Biochemist: The target is cell division protein ZapA from Flavobacteriia, possibly one domain of it: MPKVSLKLEIAGRTYPISVLETEQERVLDASKTLNDAINSLKKQYAVNDLQDLMAMASLQLILKSNQNHQGELNQVERKLESLEKEISNL

The starting binder is a nanobody: EVQLVESGGGLVQPGRSLTLSCAASGFTFSSPVTGWYRQAPGKQRELVAAILLELGFYADSVKGRFTISRDNAKNSIYLQMNSLRPEDTALYYCARIFDLINGKVDVWGQGTQVTVSS

This is the structural model for those sequences.
Amino acid sequence: MPKVSLKLEIAGRTYPISVLETEQERVLDASKTLNDAINSLKKQYAVNDLQDLMAMASLQLILKSNQNHQGELNQVERKLESLEKEISNL
Amino acid sequence: EVQLVESGGGLVQPGRSLTLSCAASGFTFSSPVTGWYRQAPGKQRELVAAILLELGFYADSVKGRFTISRDNAKNSIYLQMNSLRPEDTALYYCARIFDLINGKVDVWGQGTQVTVSS
């Protein structure tokens, strides 16, 4: 599996890493998403403490991811309930 | 129906303290991101403090003076404001924040006025 060397920038600090070539886009997209979130929080809320910005961004992104999973689970549950009602009417 | 009702505003002298309260109905505070915003005359509404899970985050202008907290039993959040300054004079809003990163608020309260004046 070929690997590539990257200089991943997060919040102004550079992290040299080696990743699989097939994962390069996903890793760069993740860093961009995090940096955009940090910059947006800093601009909107006049918060300059980097630890606070990192905590806010990380927690919000994780909470939003969990909401998406819960929404998918709720939709499956509603579909199963609908099918159950249809079966009982037979 | 989701509602937010603020209380506790008033006129206070500089250096004094005030506690704002916000009671929620139609949802529980333990799930969403919630916080306090303020709007001074002629200025844009700005975040003062937000609570994510059990952690409070603050604008630099109030950090160390203001404390956000939540009481799940009363379904309420609070803003303890210490060492008040004239520049803290504003209409203070409680908010349910749908997307903190993109600045999307989905429920606003009506606001409570805080005036800090000699």
């Amino acid at each position: 599996m070929p690997k590539v060397s990257l200089k991943l920038e997060i919040a102004g600090r550079t992290y040299p890493i080696s990743v699989l070539e097939t994962e390069q886009e996903r890793v760069l997209d993740a860093s961009k998403t995090l940096n955009d979130a940090i910059n947006s929080l800093k601009k909107q809320y006049a918060v300059n403490d980097l630890q606070d910005l990192m905590a806010m961004a990380s927690l919000q992104l994780i909470l939003k991811s969990n909401q998406n999973h819960q929404g998918e689970l709720n939709q499956v549950e509603r579909k199963l309930e609908s099918l159950e009602k249809e079966i009982s009417n037979l | 129906e989701v509602q937010l009702v603020e209380s506790g505003g008033g006129l206070v002298q500089p250096g004094r303290s005030l506690t704002l309260s916000c009671a929620a109905s139609g949802f529980t505070f333990s799930s969403p991101v919630t916080g306090w915003y303020r709007q001074a005359p002629g200025k844009q509404r700005e975040l003062v403090a937000a609570i994510l899970l059990e952690l409070g985050f603050y604008a630099d202008s109030v950090k160390g003076r203001f404390t956000i907290s939540r009481d799940n039993a009363k379904n309420s959040i609070y803003l303890q404001m210490n060492s008040l300054r004239p520049e803290d004079t504003a209409l203070y809003y409680c908010a349910r924040i749908f997307d903190l990163i993109n600045g999307k608020v989905d429920v606003w309260g009506q606001g409570t006025q805080v005036t800090v004046s000699s």

How does it sit?

Structural biologist: Numbering each chain sequentially, its CDR3 residues Leu100 and Ile101 lie against target Leu41 and Gln60, while Leu52 and Phe57 in CDR2 cover target Met56 and Leu59. Framework Asp60 and Lys63 reach a target loop, and binder Asp99 pairs with target Lys64. None of these binders has been made or assayed; structures and outcomes alike are computed.

Biochemist: The first trial is Ile101→Ser. The isoleucine contacts target Ala37, Leu41, Gln60 and Leu61. True or false: this variant and the start bind about equally?

Structural biologist: False; predicted binding is far worse. No reliable pose emerges, probably because small, polar serine cannot cover that largely hydrophobic patch. The start remains the reference, the best design so far, on which each trial builds.

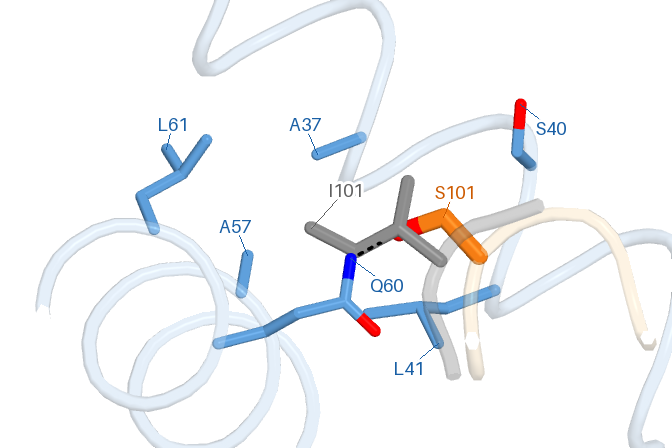
Ile101→Ser near target Ala37, Leu41, Gln60 and Leu61, with the old side chain gray, the new orange and target residues blue. These views use one predicted model apiece and draw its polar contacts as dashes; the text follows the consensus of the predictions, so the two can differ.

Biochemist: Binder Asn102 only grazes target Gln44. Does the binder attach better after Asn102→Ala?

Structural biologist: Yes, it is predicted to, and this becomes the reference. Alanine has the same faint contact, so the interface offers no clear explanation.

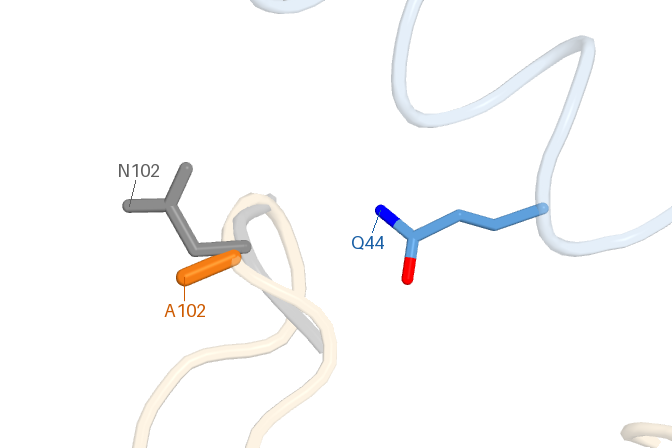
Asn102→Ala beside target Gln44.

Biochemist: Binder Phe57 rests against target Asp52, Ala55, Met56 and Leu59. Is Phe57→Tyr a gain-of-affinity substitution?

Structural biologist: No, predicted affinity falls sharply, and the binder cannot be placed with confidence. The added hydroxyl may crowd the site or be buried without a hydrogen-bond partner.

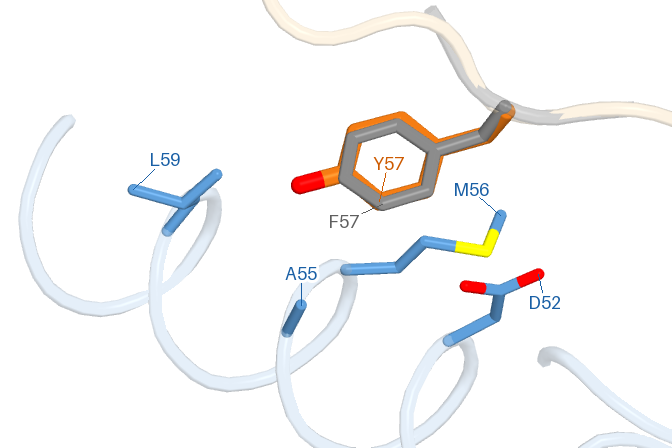
Phe57→Tyr laid onto the reference pose, with target Asp52, Ala55, Met56 and Leu59.

Biochemist: Binder Gly103 lightly touches target Gln44 and Tyr45. Give me a call on Gly103→Pro: keep, cut or indifferent?

Structural biologist: Cut; modelled binding is far worse, with no dependable pose. Proline restricts the backbone and lacks an amide hydrogen, so it may disrupt the shape of CDR3.

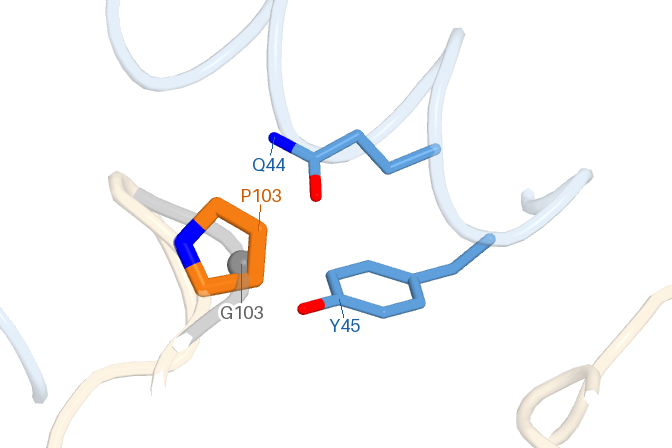
Gly103→Pro near target Gln44 and Tyr45.

Biochemist: Binder Ala102 just brushes target Gln44. Could Ala102→Pro weaken the interaction?

Structural biologist: Yes, a large loss is expected. No convincing pose remains, and I suspect proline distorts the loop right beside binder Ile101.

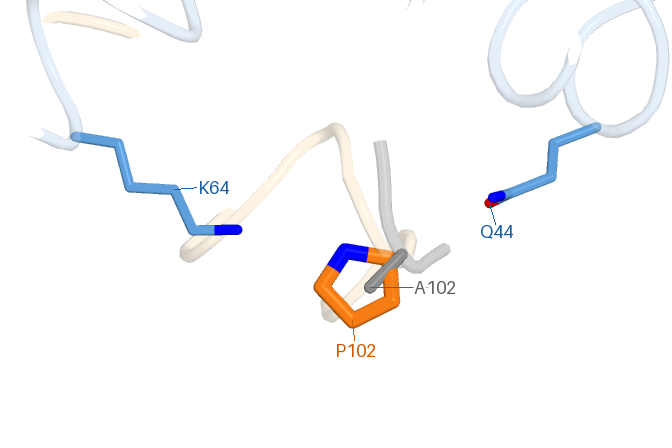
Ala102→Pro with target Gln44 and Lys64.

Biochemist: Binder Phe98 has no lasting target contact. Is Phe98→Asp worth synthesizing for tighter binding?

Structural biologist: Likely yes; predicted binding improves, and it joins Ala102 in the reference. Asp98 forms a salt bridge with target Lys64, and binder Leu52 picks up contact with target Met56. The charge pairing probably accounts for the gain.

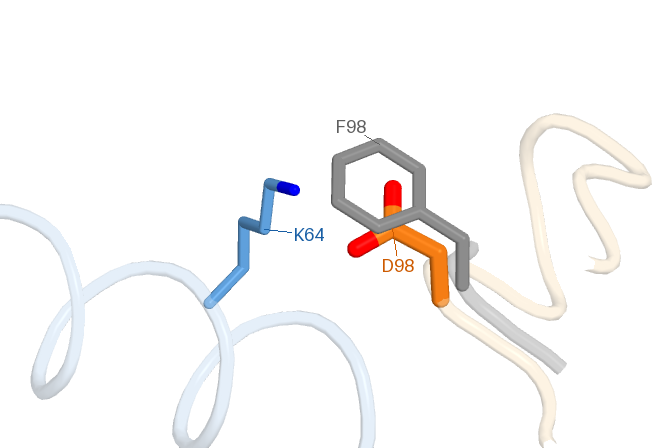
Phe98→Asp beside target Lys64.

Biochemist: Binder Leu52 lies against target Met56, Leu59 and Gln60. True or false: Leu52→Ile leaves binding about equal?

Structural biologist: True, as modelled, so leucine stays. Isoleucine loses target Gln60 but retains the two hydrophobic partners, which seems sufficient.

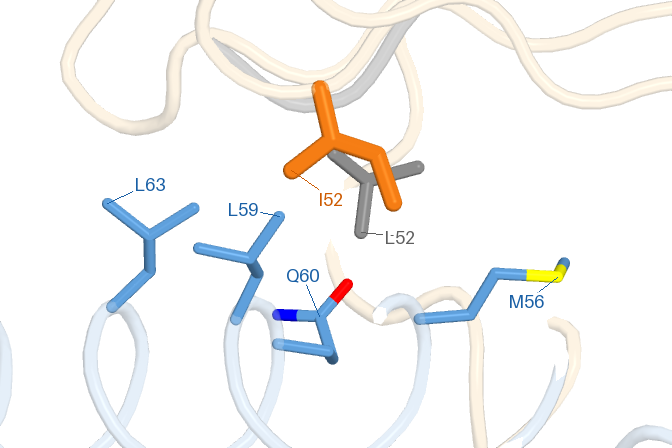
Leu52→Ile among target Met56, Leu59, Gln60 and Leu63.

Biochemist: Val33 in CDR1 scarcely reaches target Gln60 and Leu63. Does Val33→Leu make the binder attach better?

Structural biologist: No, it is predicted to attach far less well. Leucine only grazes target Gln60. Binder Leu52 trades target Met56 for Leu63, and binder Phe57 loses target Leu59, suggesting that the extra bulk displaces neighboring packing.

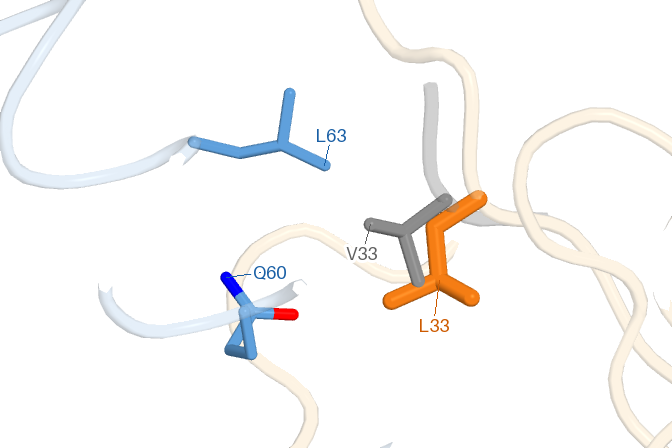
Val33→Leu near target Gln60 and Leu63.

Biochemist: Tyr58 in CDR2 has a glancing contact with target Val47. Does Tyr58→Arg raise affinity?

Structural biologist: No, computed affinity drops. Arginine touches the same residue just as lightly, so the contacts leave the loss unexplained.

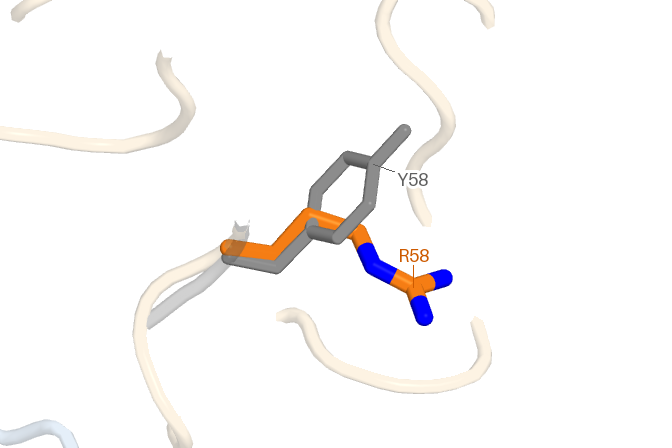
Tyr58→Arg, with no target residue close enough to draw.

Biochemist: Back to binder Phe57, on target Asp52, Ala55, Met56 and Leu59. Is Phe57→Ile a keep, a cut or indifferent?

Structural biologist: Cut; predicted binding is much weaker. Isoleucine meets target Val47, Asp52 and Met56 but leaves Ala55 and Leu59. Binder Leu55 gains target Ala55 and Met56, while binder Leu52 replaces binder Leu53 against target Leu63. This rearrangement apparently cannot make up for the flat ring.

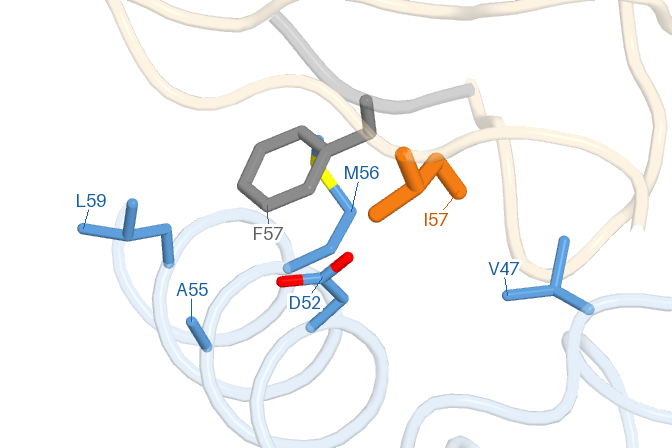
Phe57→Ile with target Val47, Asp52, Ala55, Met56 and Leu59.

Biochemist: Could Phe57→Asn, replacing the ring on that same patch, weaken the interaction?

Structural biologist: Yes, the predicted weakening is severe, and the pose is uncertain. A short polar amide is probably a poor cover for target Met56 and Leu59.

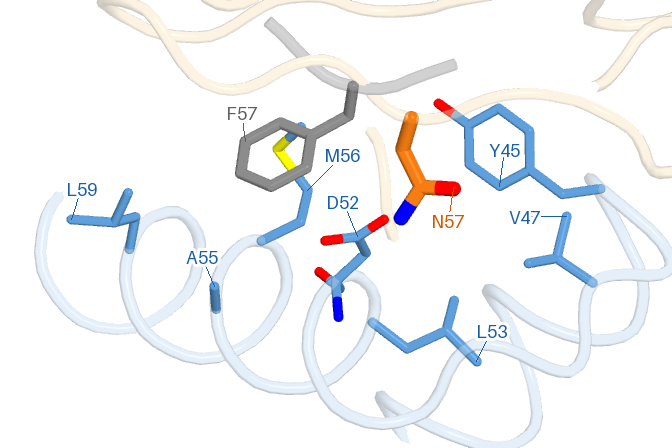
Phe57→Asn near target Asp52, Ala55, Met56 and Leu59.

Biochemist: Pro32 in CDR1 leans on target Leu63. Is Pro32→Leu worth making for a tighter binder?

Structural biologist: Probably not; modelled binding looks unchanged, so proline stays. Leucine makes no persistent target contact, which suggests the proline contact contributes little.

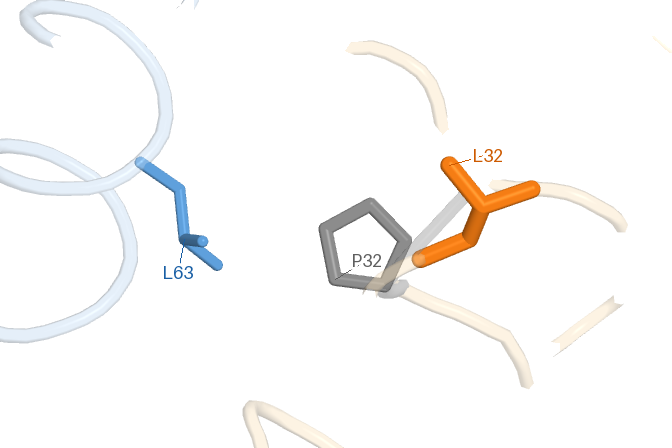
Pro32→Leu beside target Leu63.

Biochemist: Besides packing around target Leu41 and Leu61, binder Ile101 hydrogen-bonds through its backbone to target Ser40 and Gln44. True or false: the Ile101→Glu variant binds about as well as the reference?

Structural biologist: False; it is predicted to bind far worse and finds no trustworthy pose. Burying a charge among those leucines is likely costly.

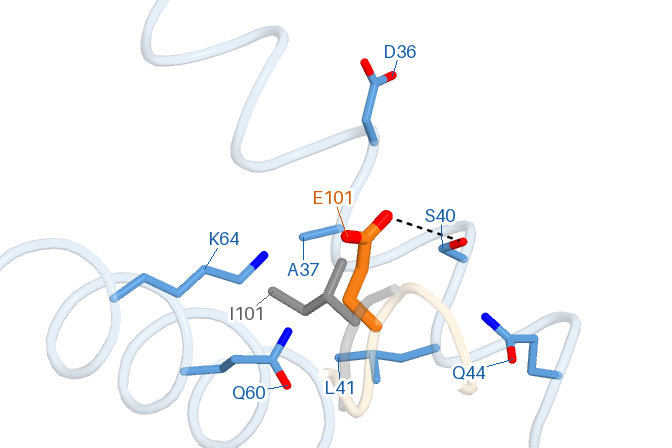
Ile101→Glu near target Ala37, Ser40, Leu41, Gln44 and Gln60.

Biochemist: Ala59 in CDR2 skims target Tyr45, Ala46 and Val47. Is attachment better after Ala59→Val?

Structural biologist: Yes, the prediction improves, and Val59 enters the reference. It packs against target Ala46, its two extra methyl groups plausibly closing a small gap beside that loop.

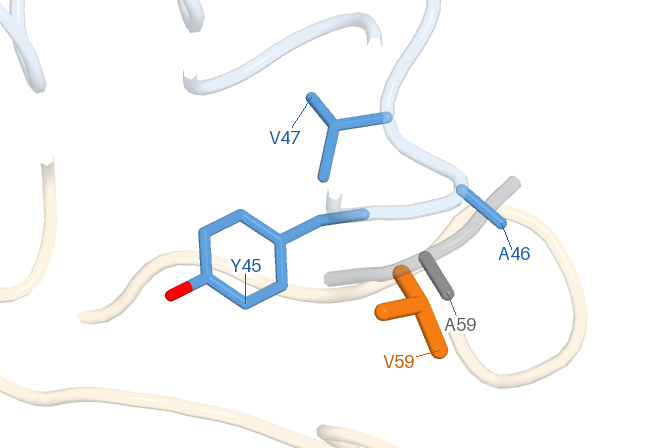
Ala59→Val beside target Tyr45, Ala46 and Val47.

Biochemist: Ile101→Gly removes the side chain lying on target Ala37, Leu41, Gln60 and Leu61. Is that a gain in affinity?

Structural biologist: No, computed affinity is far lower. Glycine only brushes target Ser40, Leu41, Gln44 and Gln60. Binder Leu52 and Leu55 gain contacts, but binder Phe57 loses target Ala55 and Leu59, and binder Val59 loses target Ala46. The isoleucine seems to help seat the whole interface.

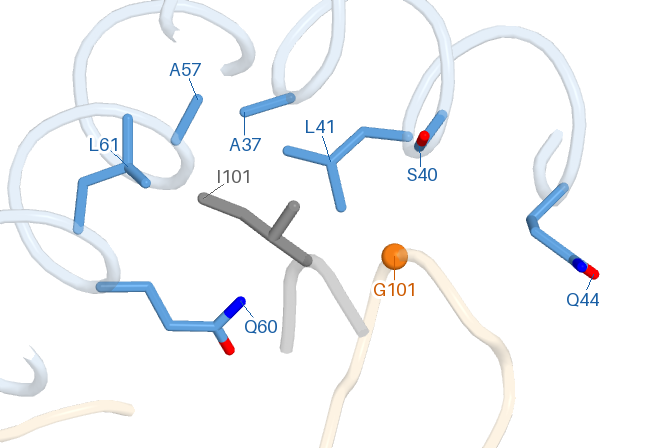
Ile101→Gly among target Ala37, Ser40, Leu41, Gln44, Gln60 and Leu61.

Biochemist: Binder Ala102 still only grazes target Gln44. Your call on Ala102→Val: keep, cut or indifferent?

Structural biologist: Indifferent; predicted binding is flat, and alanine stays. Valine keeps that light touch, while binder Asp99 gains contact with target Gln60. There seems to be room here, consistent with proline's problem lying in the backbone.

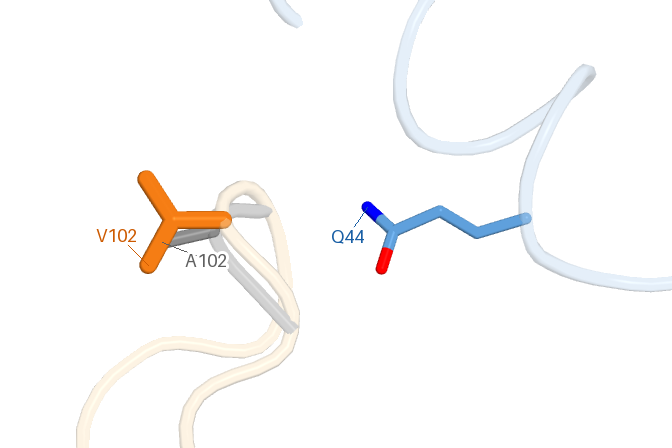
Ala102→Val beside target Gln44.

Biochemist: Phe29 in CDR1 makes no consistent target contact. Could Phe29→Val weaken binding?

Structural biologist: Unlikely; binding is expected to stay similar, and the reference stands. Valine does not engage the target either, which probably explains the tolerance.

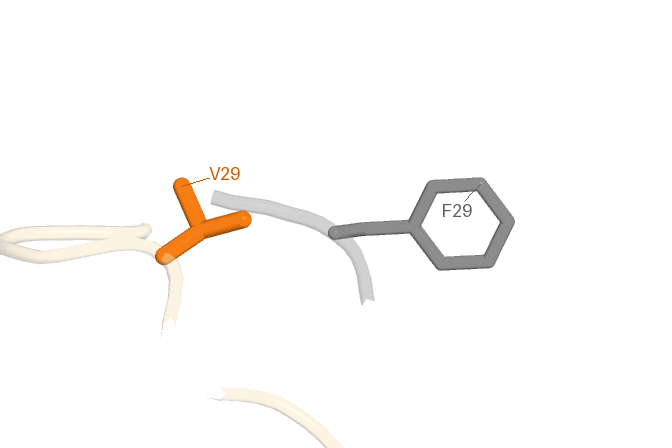
Phe29→Val, with the old binder laid onto the new pose and no target residue close enough to draw.

Biochemist: With binder Pro32 resting on target Leu63, would Pro32→Ser be worth synthesizing for tighter binding?

Structural biologist: Probably not; the prediction is about level, so proline remains. Serine has no stable contact, and binder Leu52 loses target Met56. As with leucine, giving up the contact at position 32 appears to cost little.

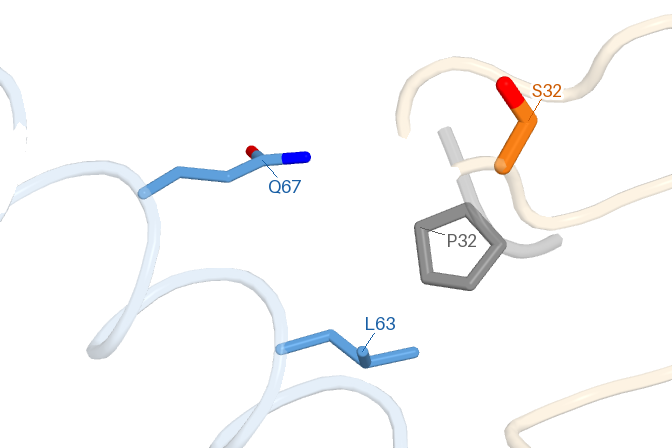
Pro32→Ser near target Leu63 and Gln67.

Biochemist: Lys104 in CDR3 has no regular partner on the target. True or false: the Lys104→Ala variant and the reference bind about equally?

Structural biologist: True, by prediction, so lysine is retained. Alanine also lacks a partner, suggesting this side chain lies outside the working interface.

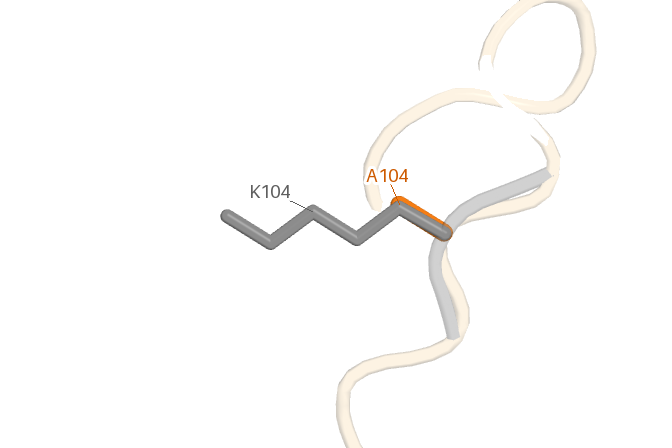
Lys104→Ala, with no target residue close enough to draw.

Biochemist: Which design ranks best overall?

Structural biologist: The one carrying Ala59→Val, Phe98→Asp and Asn102→Ala: EVQLVESGGGLVQPGRSLTLSCAASGFTFSSPVTGWYRQAPGKQRELVAAILLELGFYVDSVKGRFTISRDNAKNSIYLQMNSLRPEDTALYYCARIDDLIAGKVDVWGQGTQVTVSS

It is predicted to bind far better than the start, with moderate confidence in the modelled interface.

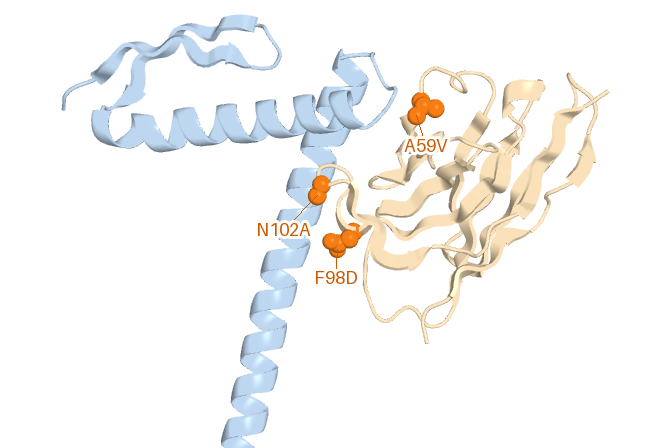
The whole final complex, with the target pale blue, the binder pale orange and the side chains that differ from the start as orange spheres.

Biochemist: What does this target want from a binder?

Structural biologist: The predictions favor two hydrophobic anchors on its helices: binder Ile101 against target Ala37, Leu41 and Leu61, and binder Phe57 across target Ala55, Met56 and Leu59. Around these, they favor aspartate at binder position 98 facing target Lys64, valine at 59 against target Ala46, leucine or isoleucine at binder position 52, and alanine or valine at 102.

The model also has binder Leu47 and Leu100 on target Tyr45, binder Asp60 hydrogen-bonded to target Ala46 and Asn48, and binder Lys63 paired with target Asp49 and Asp52, though no trial probes those binder positions.

On the binder, positions 29, 32 and 104 appear to tolerate the substitutions tried. The predictions argue against shrinking or charging Ile101, replacing Phe57 even with tyrosine, enlarging Val33 to leucine, putting arginine at 58, and placing proline at 102 or 103.